# Reading a minibinder's interface with a DUF6155 protein

The starting design is a 74-residue minibinder that lays its second helix across a largely helical site on a DUF6155 family protein from Paenibacillus.

Target sequence: MLKLSNSTIKKHLKNLTREELEAEILNMTKIYPIIQEHYFSILFPDSEEVLDKYKKIIEKELVHKGEILRYQIMKQAIKDFSNVSTNKGQIAELMIFTVECGVDFTLSYGDIDDEKSGGFGDGMMELYSDYLGYLEEEDPK

Starting binder sequence: MKTVPVRVPVRDKDGKERTLDLNVPEELDYKEGVKEFVERSIEESLGERLSDMRQLRVTAKVARALQEARMAEQ

The two are predicted to dock like this:
């Protein structure tokens, strides 16, 4: 695995002017969508535009007929959004949206018995529990 | 006392579409309070217990409605 230490990266950055640092960051936002999304969330924390993108990723995975339901892709999308967004209420919203979409998908197969793996159904229950954790953080009694 | 109306479509064990019209107390605890309320409401309305996934669907709708109502009061 290729890895750079923070000290090596800092050595490069110390050789840049303020203007070069800004240009480097701006270029990264143009090349890497997750970085652009992060700055969008910093600047417009109440906008739902980034949240809506991640909801579409979840919906696409569930309506796509790729046989094996890819819970890990959905889980990664939620993790990516939790790293991008500065709005914890929106992170909780993506979690519960995913639970709702996931259970609707499961039930479209006629209420799948759980022999079918502690995969998807257990994953939805785990995600719901995670959502409750976010609610307690956002809305403590 | 104060409640949040929640309307949840469900399928009973015979596959018939039903609608649960719930009046969710705003003060419910998100974990055990919501779970107990949903279990009781399903049994009272449908006369049956639902599978874990069917119950989770109702539970998620209720929890979301409570969250939204509480956020609107801030």
């Amino acid at each position: 695995m290729l890895k750079l230490s923070n000290s090596t990266i800092k050595k490069h950055l110390k050789n840049l002017t303020r203007e070069e640092l800004e240009a480097e960051i701006l270029n990264m936002t143009k090349i890497y969508p997750i970085i652009q999304e992060h700055y969008f969330s910093i600047l417009f924390p109440d906008s739902e535009e980034v949240l809506d993108k991640y909801k579409k990723i979840i919906e696409k995975e569930l309506v796509h007929k790729g046989e094996i339901l890819r819970y890990q892709i959905m889980k990664q999308a939620i993790k990516d959004f939790s790293n991008v967004s500065t709005n914890k209420g929106q992170i909780a919203e993506l979690m519960i949206f995913t639970v709702e979409c996931g259970v609707d998908f499961t039930l479209s197969y006629g209420d799948i018995d759980d022999e079918k793996s502690g995969g998807f159904g257990d994953g939805m229950m785990e995600l719901y529990s995670d959502y409750l954790g976010y609610l307690e953080e956002e809305d403590p009694k | 006392m104060k409640t949040v109306p929640v309307r949840v479509p469900v399928r009973d064990k015979d596959g018939k579409e039903r609608t649960l019209d719930l009046n969710v107390p705003e003060e419910l605890d998100y974990k055990e309070g919501v779970k107990e309320f949903v279990e009781r409401s399903i049994e009272e309305s449908l006369g049956e217990r639902l599978s874990d996934m069917r119950q989770l669907r109702v539970t998620a709708k209720v929890a979301r409605a409570l969250q939204e109502a509480r956020m609107a009061e801030q």

The binder's Met53 and Leu56 rest on a hydrophobic patch that includes the target's Val99, Val103, Met125 and Tyr128. Binder arginines 54, 57, 64 and 70 pair with acidic target residues, while the binder's Tyr30 and Lys31 reach the target's Leu135 and Glu136. All structures and outcomes here are computed, not measured. Each candidate is compared with the working design, the best so far.

## 1. Leu56 to Ile

What follows when Leu56, in the second helix, becomes Ile? The candidate is predicted to bind more weakly. Ile keeps the target's Val99, Met125 and Tyr128 but loses Val103 and Met124, suggesting a poorer fit despite equal size.

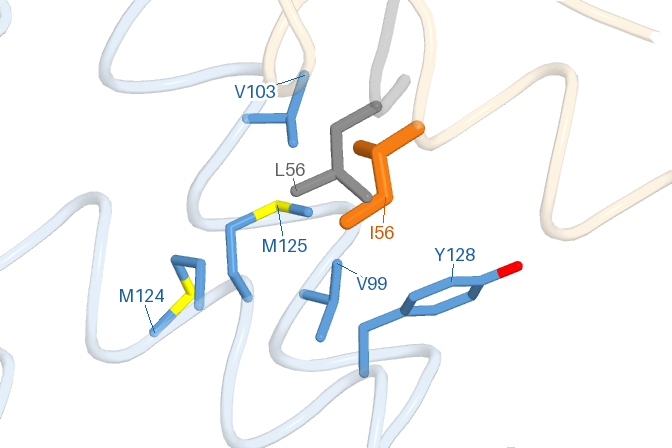
Leu56 to Ile near the target's Val103 and Tyr128, with the old side chain gray, the new orange and target residues blue. These views use one predicted model apiece and draw its polar contacts as dashes; the text follows the consensus of the predictions, so the two can differ.

## 2. Ala63 to Val

How does editing Ala63 to Val, farther along that helix, fare? Predicted binding is about the same. The larger side chain trades the target's Tyr128 for Tyr131, one aromatic neighbor for another. Ala stays.

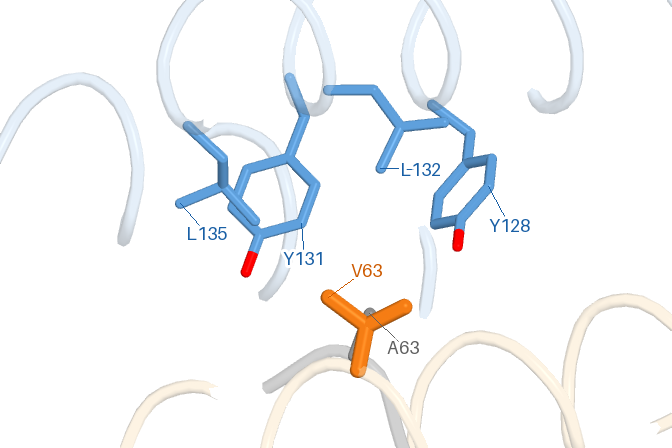
Ala63 to Val beside the target's Tyr128 and Tyr131.

## 3. Arg57 to Phe

What does editing the second helix's Arg57 to Phe do? It is predicted to weaken binding. Phe keeps the target's Val103 and adds Leu107, but this apparently cannot repay the lost salt bridge to Asp104.

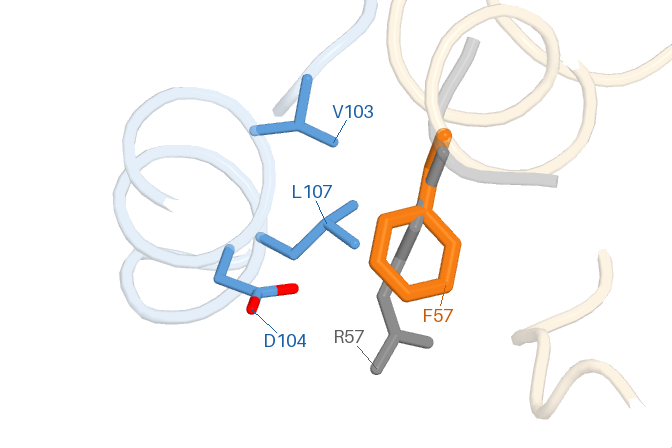
Arg57 to Phe by the target's Val103, Asp104 and Leu107.

## 4. Tyr30 to Phe, Arg64 to Glu

What if loop residue Tyr30 becomes Phe and helical Arg64 becomes Glu? The pair is predicted to destabilize the complex. Phe30 slips off the target's Leu135. Glu64 gives up packing on the target's Ile96 and salt bridges to Glu93 and Glu100, whose charge it now shares. Either edit could be responsible.

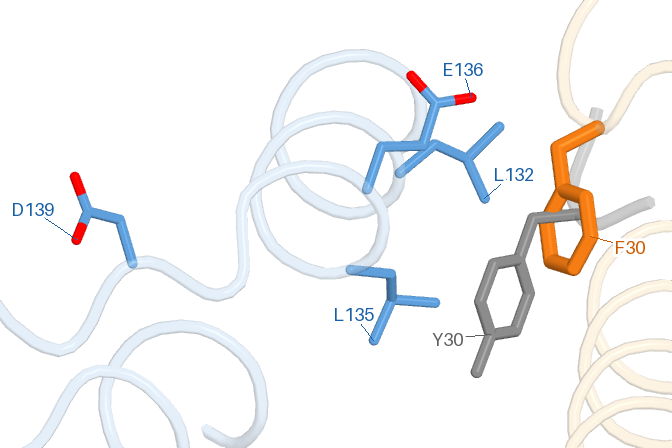
Tyr30 to Phe near the target's Leu135 and Glu136.

## 5. Val34 to Ile

How does Val34 to Ile, in the first helix, compare? This candidate is predicted to bind more tightly and becomes the working design. Both side chains only graze the target's Tyr128, so direct contacts leave the gain unexplained.

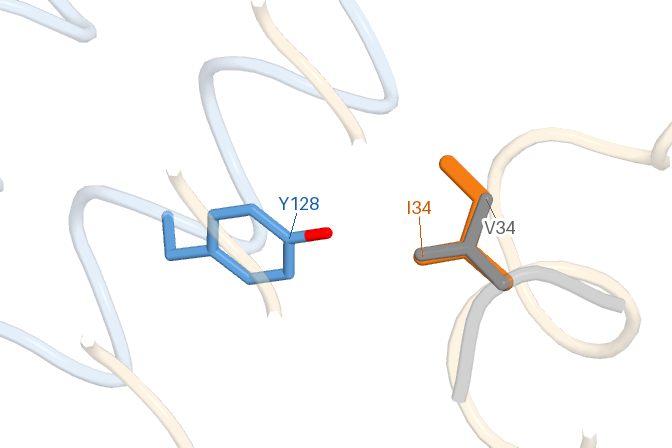
Val34 to Ile near the target's Tyr128.

## 6. Gln67 to Phe

What comes of Gln67 to Phe, late in the second helix? Predicted binding hardly changes. Phe keeps the target's Leu135 and adds Tyr134, Glu138 and Asp139, perhaps just offsetting the lost hydrogen bond to Tyr131. Gln stays.

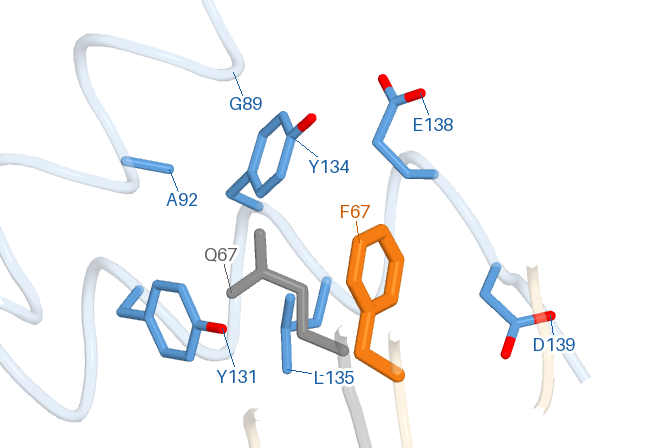
Gln67 to Phe among the target's Tyr131, Tyr134 and Leu135.

## 7. Lys13 to Leu, Met53 to Ala

What happens with Lys13 to Leu in a loop and Met53 to Ala in the second helix? The candidate is predicted to bind far more weakly. Position 13 has no lasting target contact either way. Met53 lies against the target's Leu107, Gly121 and Met125, whereas Ala only skims the surface. Lost hydrophobic packing is the likelier cause, though neither edit is isolated.

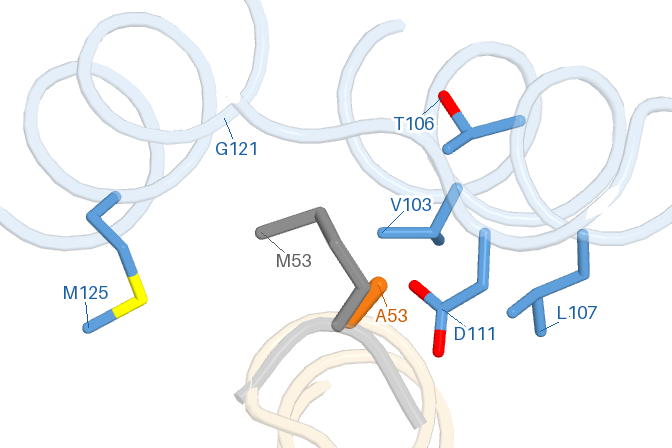
Met53 to Ala near the target's Leu107, Gly121 and Met125.

## 8. Thr59 to Lys, Lys61 to Arg, Arg64 to Tyr, Gln67 to Phe

How does the second helix fare with Thr59 to Lys, Lys61 to Arg, Arg64 to Tyr and Gln67 to Phe? Together they are predicted to strengthen binding, and all enter the working design.

Lys59 retains the target's Tyr128, and Arg61 adds packing to the existing salt bridge with the target's Glu100. Tyr64 exchanges arginine's salt bridges for packing on the target's Ala92, Glu93 and Ile96, plus a backbone hydrogen bond to Tyr131. Phe67 lies against the target's Ala92, Leu135 and Glu138. The rings may cover this surface well together, but no single edit can be credited, and Phe67 alone was neutral.

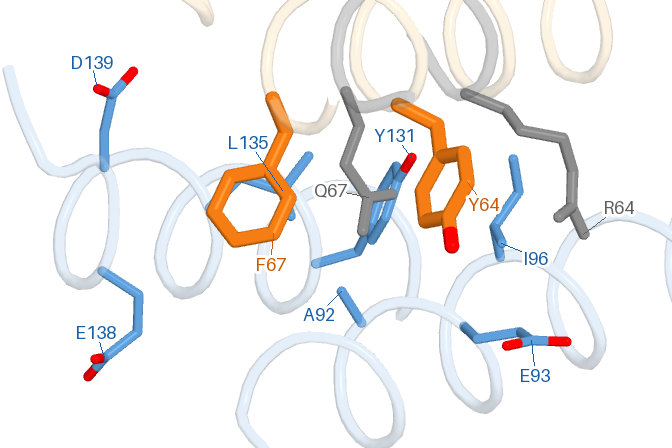
Arg64 to Tyr and Gln67 to Phe by the target's Ala92, Ile96 and Leu135.

## 9. Tyr30 to Val, Tyr64 to Arg

What if the loop's Tyr30 becomes Val while Tyr64 returns to Arg? The edits are predicted to weaken binding. Val30 touches only the target's Glu136, losing Leu135 and a hydrogen bond to Asp139. Arg64 regains its salt bridges but loses the target's Ala92 and Tyr131. At least one tyrosine seems to matter.

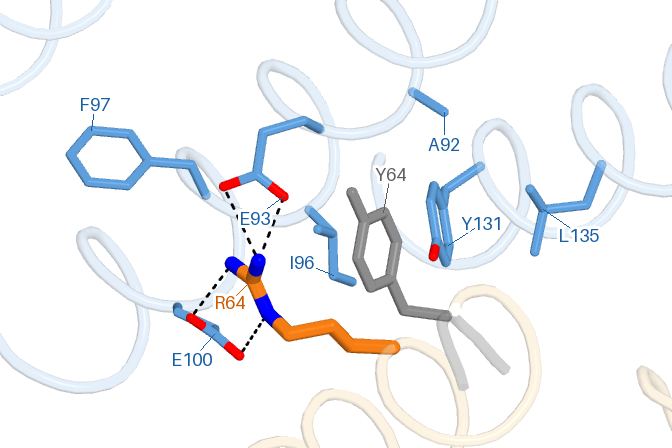
Tyr64 to Arg near the target's Glu93, Ile96 and Glu100.

## 10. Lys31 to Leu, Leu56 to Trp, Arg57 to Gln, Phe67 to Leu

What results from Lys31 to Leu in the first helix, with Leu56 to Trp, Arg57 to Gln and Phe67 to Leu in the second? The combination is predicted to destabilize the complex severely. No reliable pose emerges, so new contacts are unknown. The edits remove charges that paired with the target's Glu136, Glu100 and Asp104, and Trp may crowd the hydrophobic patch.

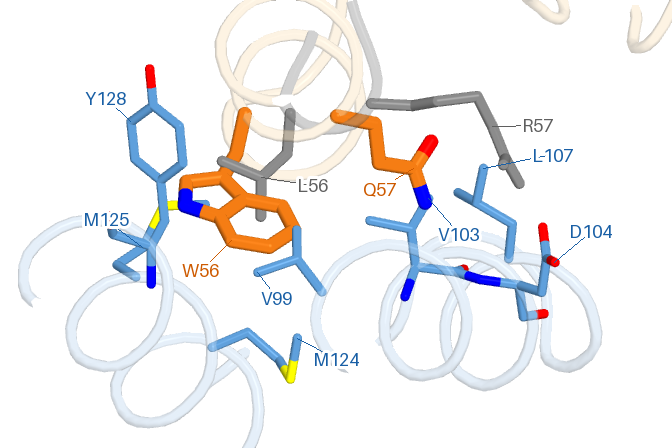
Leu56 to Trp and Arg57 to Gln, laid onto the earlier pose near the target's Val103 and Asp104.

## 11. Arg11 to Glu, Met53 to Leu, Leu56 to Phe, Arg57 to Lys

How do Arg11 to Glu, in the first strand, and the helical edits Met53 to Leu, Leu56 to Phe and Arg57 to Lys fare? Predicted binding stays about level, and none is kept. Glu11 leaves the target's Leu107. Leu53 and Phe56 shift toward the target's Phe120, and Lys57 preserves the Asp104 salt bridge. Retaining hydrophobicity and charge along the helix may explain the tolerance.

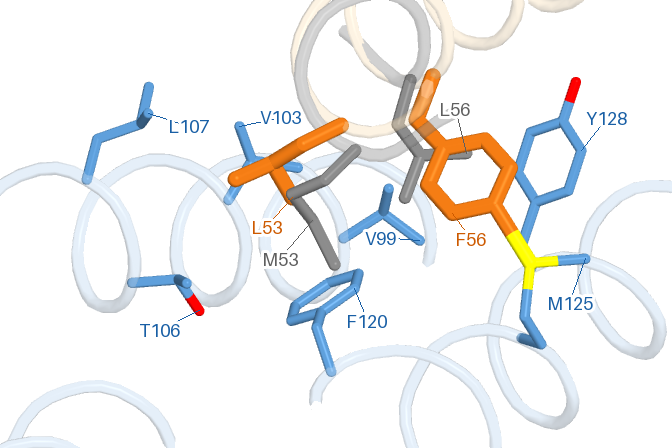
Met53 to Leu and Leu56 to Phe near the target's Val103, Phe120 and Tyr128.

## 12. Lys59 to Leu

What does Lys59 to Leu, in mid-helix, do? It leaves predicted binding essentially unchanged. Both residues lean on the target's Tyr128, suggesting that this contact needs no charge. Lys stays.

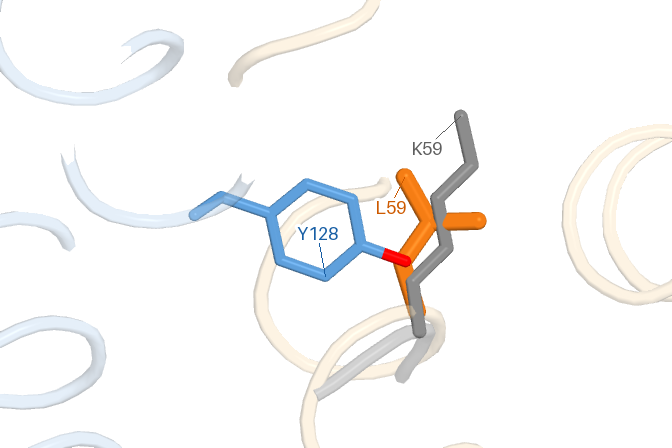
Lys59 to Leu beside the target's Tyr128.

## 13. Arg57 to Asp

What follows from Arg57 to Asp? The candidate is predicted to bind more weakly. Asp touches the target's Glu100 and Val103 but loses the salt bridges to Glu100 and Asp104, and probably repels those acids. The binder's neighboring Leu56 also loses the target's Val99 and Val103.

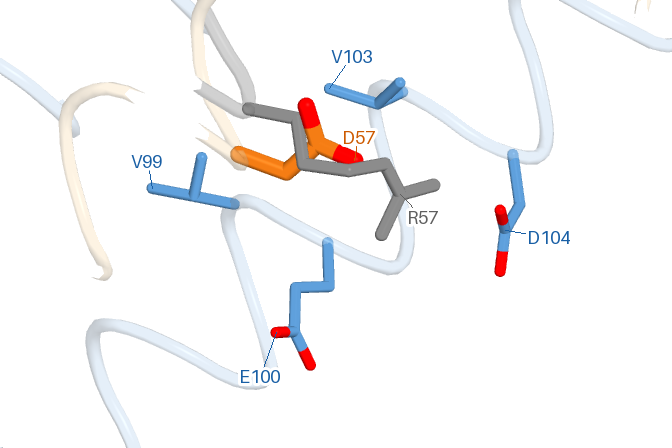
Arg57 to Asp near the target's Glu100 and Asp104.

## 14. Leu56 to Asp

How does Leu56 to Asp compare? It is predicted to weaken binding greatly. Asp touches the target's Phe120 and Tyr128 but abandons Val99, Val103 and Met125. Stripping water from a carboxylate to place it on a hydrophobic patch is likely costly.

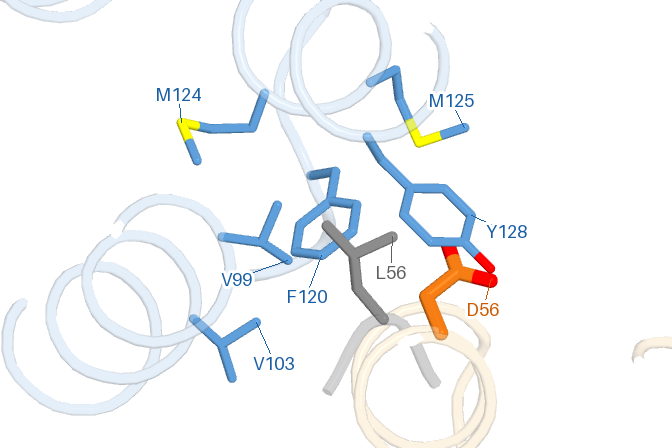
Leu56 to Asp among the target's Val99, Val103 and Tyr128.

## 15. Lys31 to Ala, Leu56 to Val

What happens with Lys31 to Ala and Leu56 to Val? Predicted binding is about unchanged, and neither is kept. Ala31 drops the salt bridge to the target's Glu136, which thus seems dispensable. Val56 loses the target's Val99 but, unlike Ile earlier, holds Val103, possibly explaining the difference.

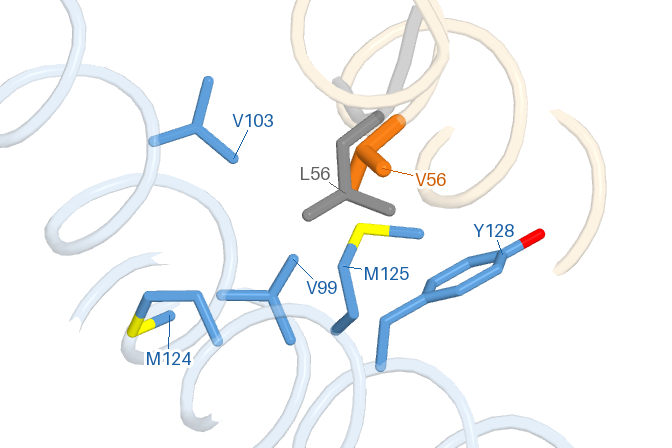
Leu56 to Val by the target's Val103, Met125 and Tyr128.

## 16. Arg54 to Glu, Arg70 to Lys

What comes of Arg54 to Glu and Arg70 to Lys, toward opposite ends of the second helix? The pair is predicted to stabilize the complex and joins the working design. Glu54 loses the salt bridge to the target's Asp111 and only brushes Leu107. Lys70 preserves packing on the target's Asp139 and Pro140 and the Asp139 salt bridge. The edited contacts show no obvious gain, though the binder's Met53 now reaches the target's Leu107 and Phe120, which may help.

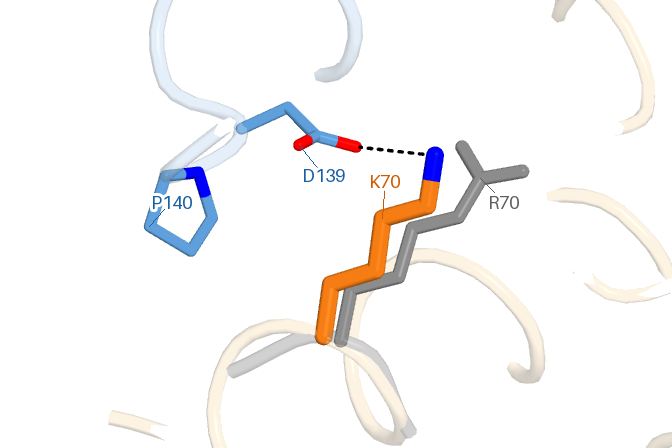
Arg70 to Lys beside the target's Asp139 and Pro140.

## 17. Leu56 to Arg, Lys70 to Glu

What if Leu56 becomes Arg and Lys70 becomes Glu? The candidate is predicted to bind far more weakly, and cannot be placed reliably. In the earlier pose, Arg56 would bring charge into the hydrophobic patch and Glu70 would face the target's like-charged Asp139. Either could be damaging.

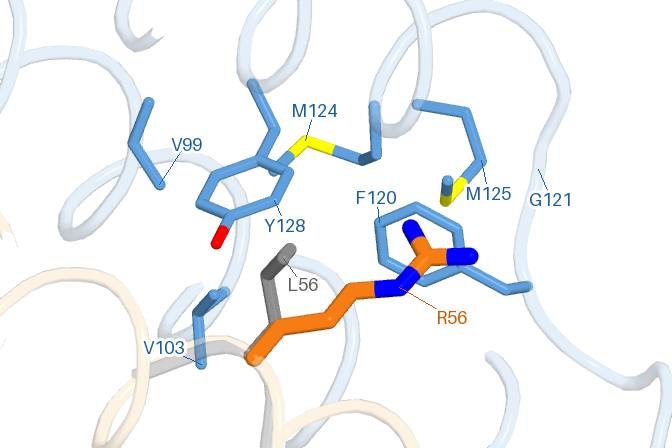
Leu56 to Arg, laid onto the earlier pose near the target's Val99, Val103 and Phe120.

## What this target wants

Candidate 16 is the best overall, predicted to bind far more tightly than the start, with a confidently modelled interface. It carries Ile34, Glu54, Lys59, Arg61, Tyr64, Phe67 and Lys70.

Final binder sequence: MKTVPVRVPVRDKDGKERTLDLNVPEELDYKEGIKEFVERSIEESLGERLSDMEQLRVKARVAYALFEAKMAEQ

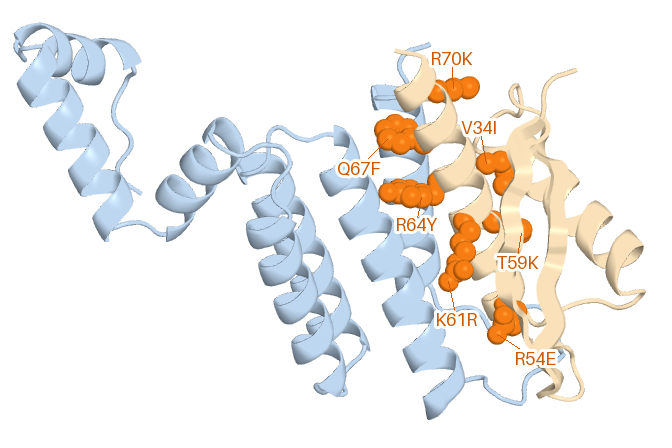
The final complex, target pale blue and binder pale orange, with side chains that differ from the start as orange spheres.

The predictions favor hydrophobic side chains at binder positions 53 and 56, such as Met and Leu, against the target's patch around Val103, Phe120 and Tyr128. They favor a positive charge at binder position 57 for the target's Asp104. The best design also pairs Arg61 and Lys70 with the target's Glu100 and Asp139.

With less certainty, since these positions changed in groups, they favor binder tyrosines at 30 and 64, by the target's Leu135 and Ile96 respectively. Ile is preferred to Val at binder position 34, while 59 and 63 tolerate the swaps tried, and the salt bridges from 31 and 54 appear optional.

The predictions argue against charge or Ile at binder position 56, against losing the positive charge at 57, and probably against shrinking 53 to Ala.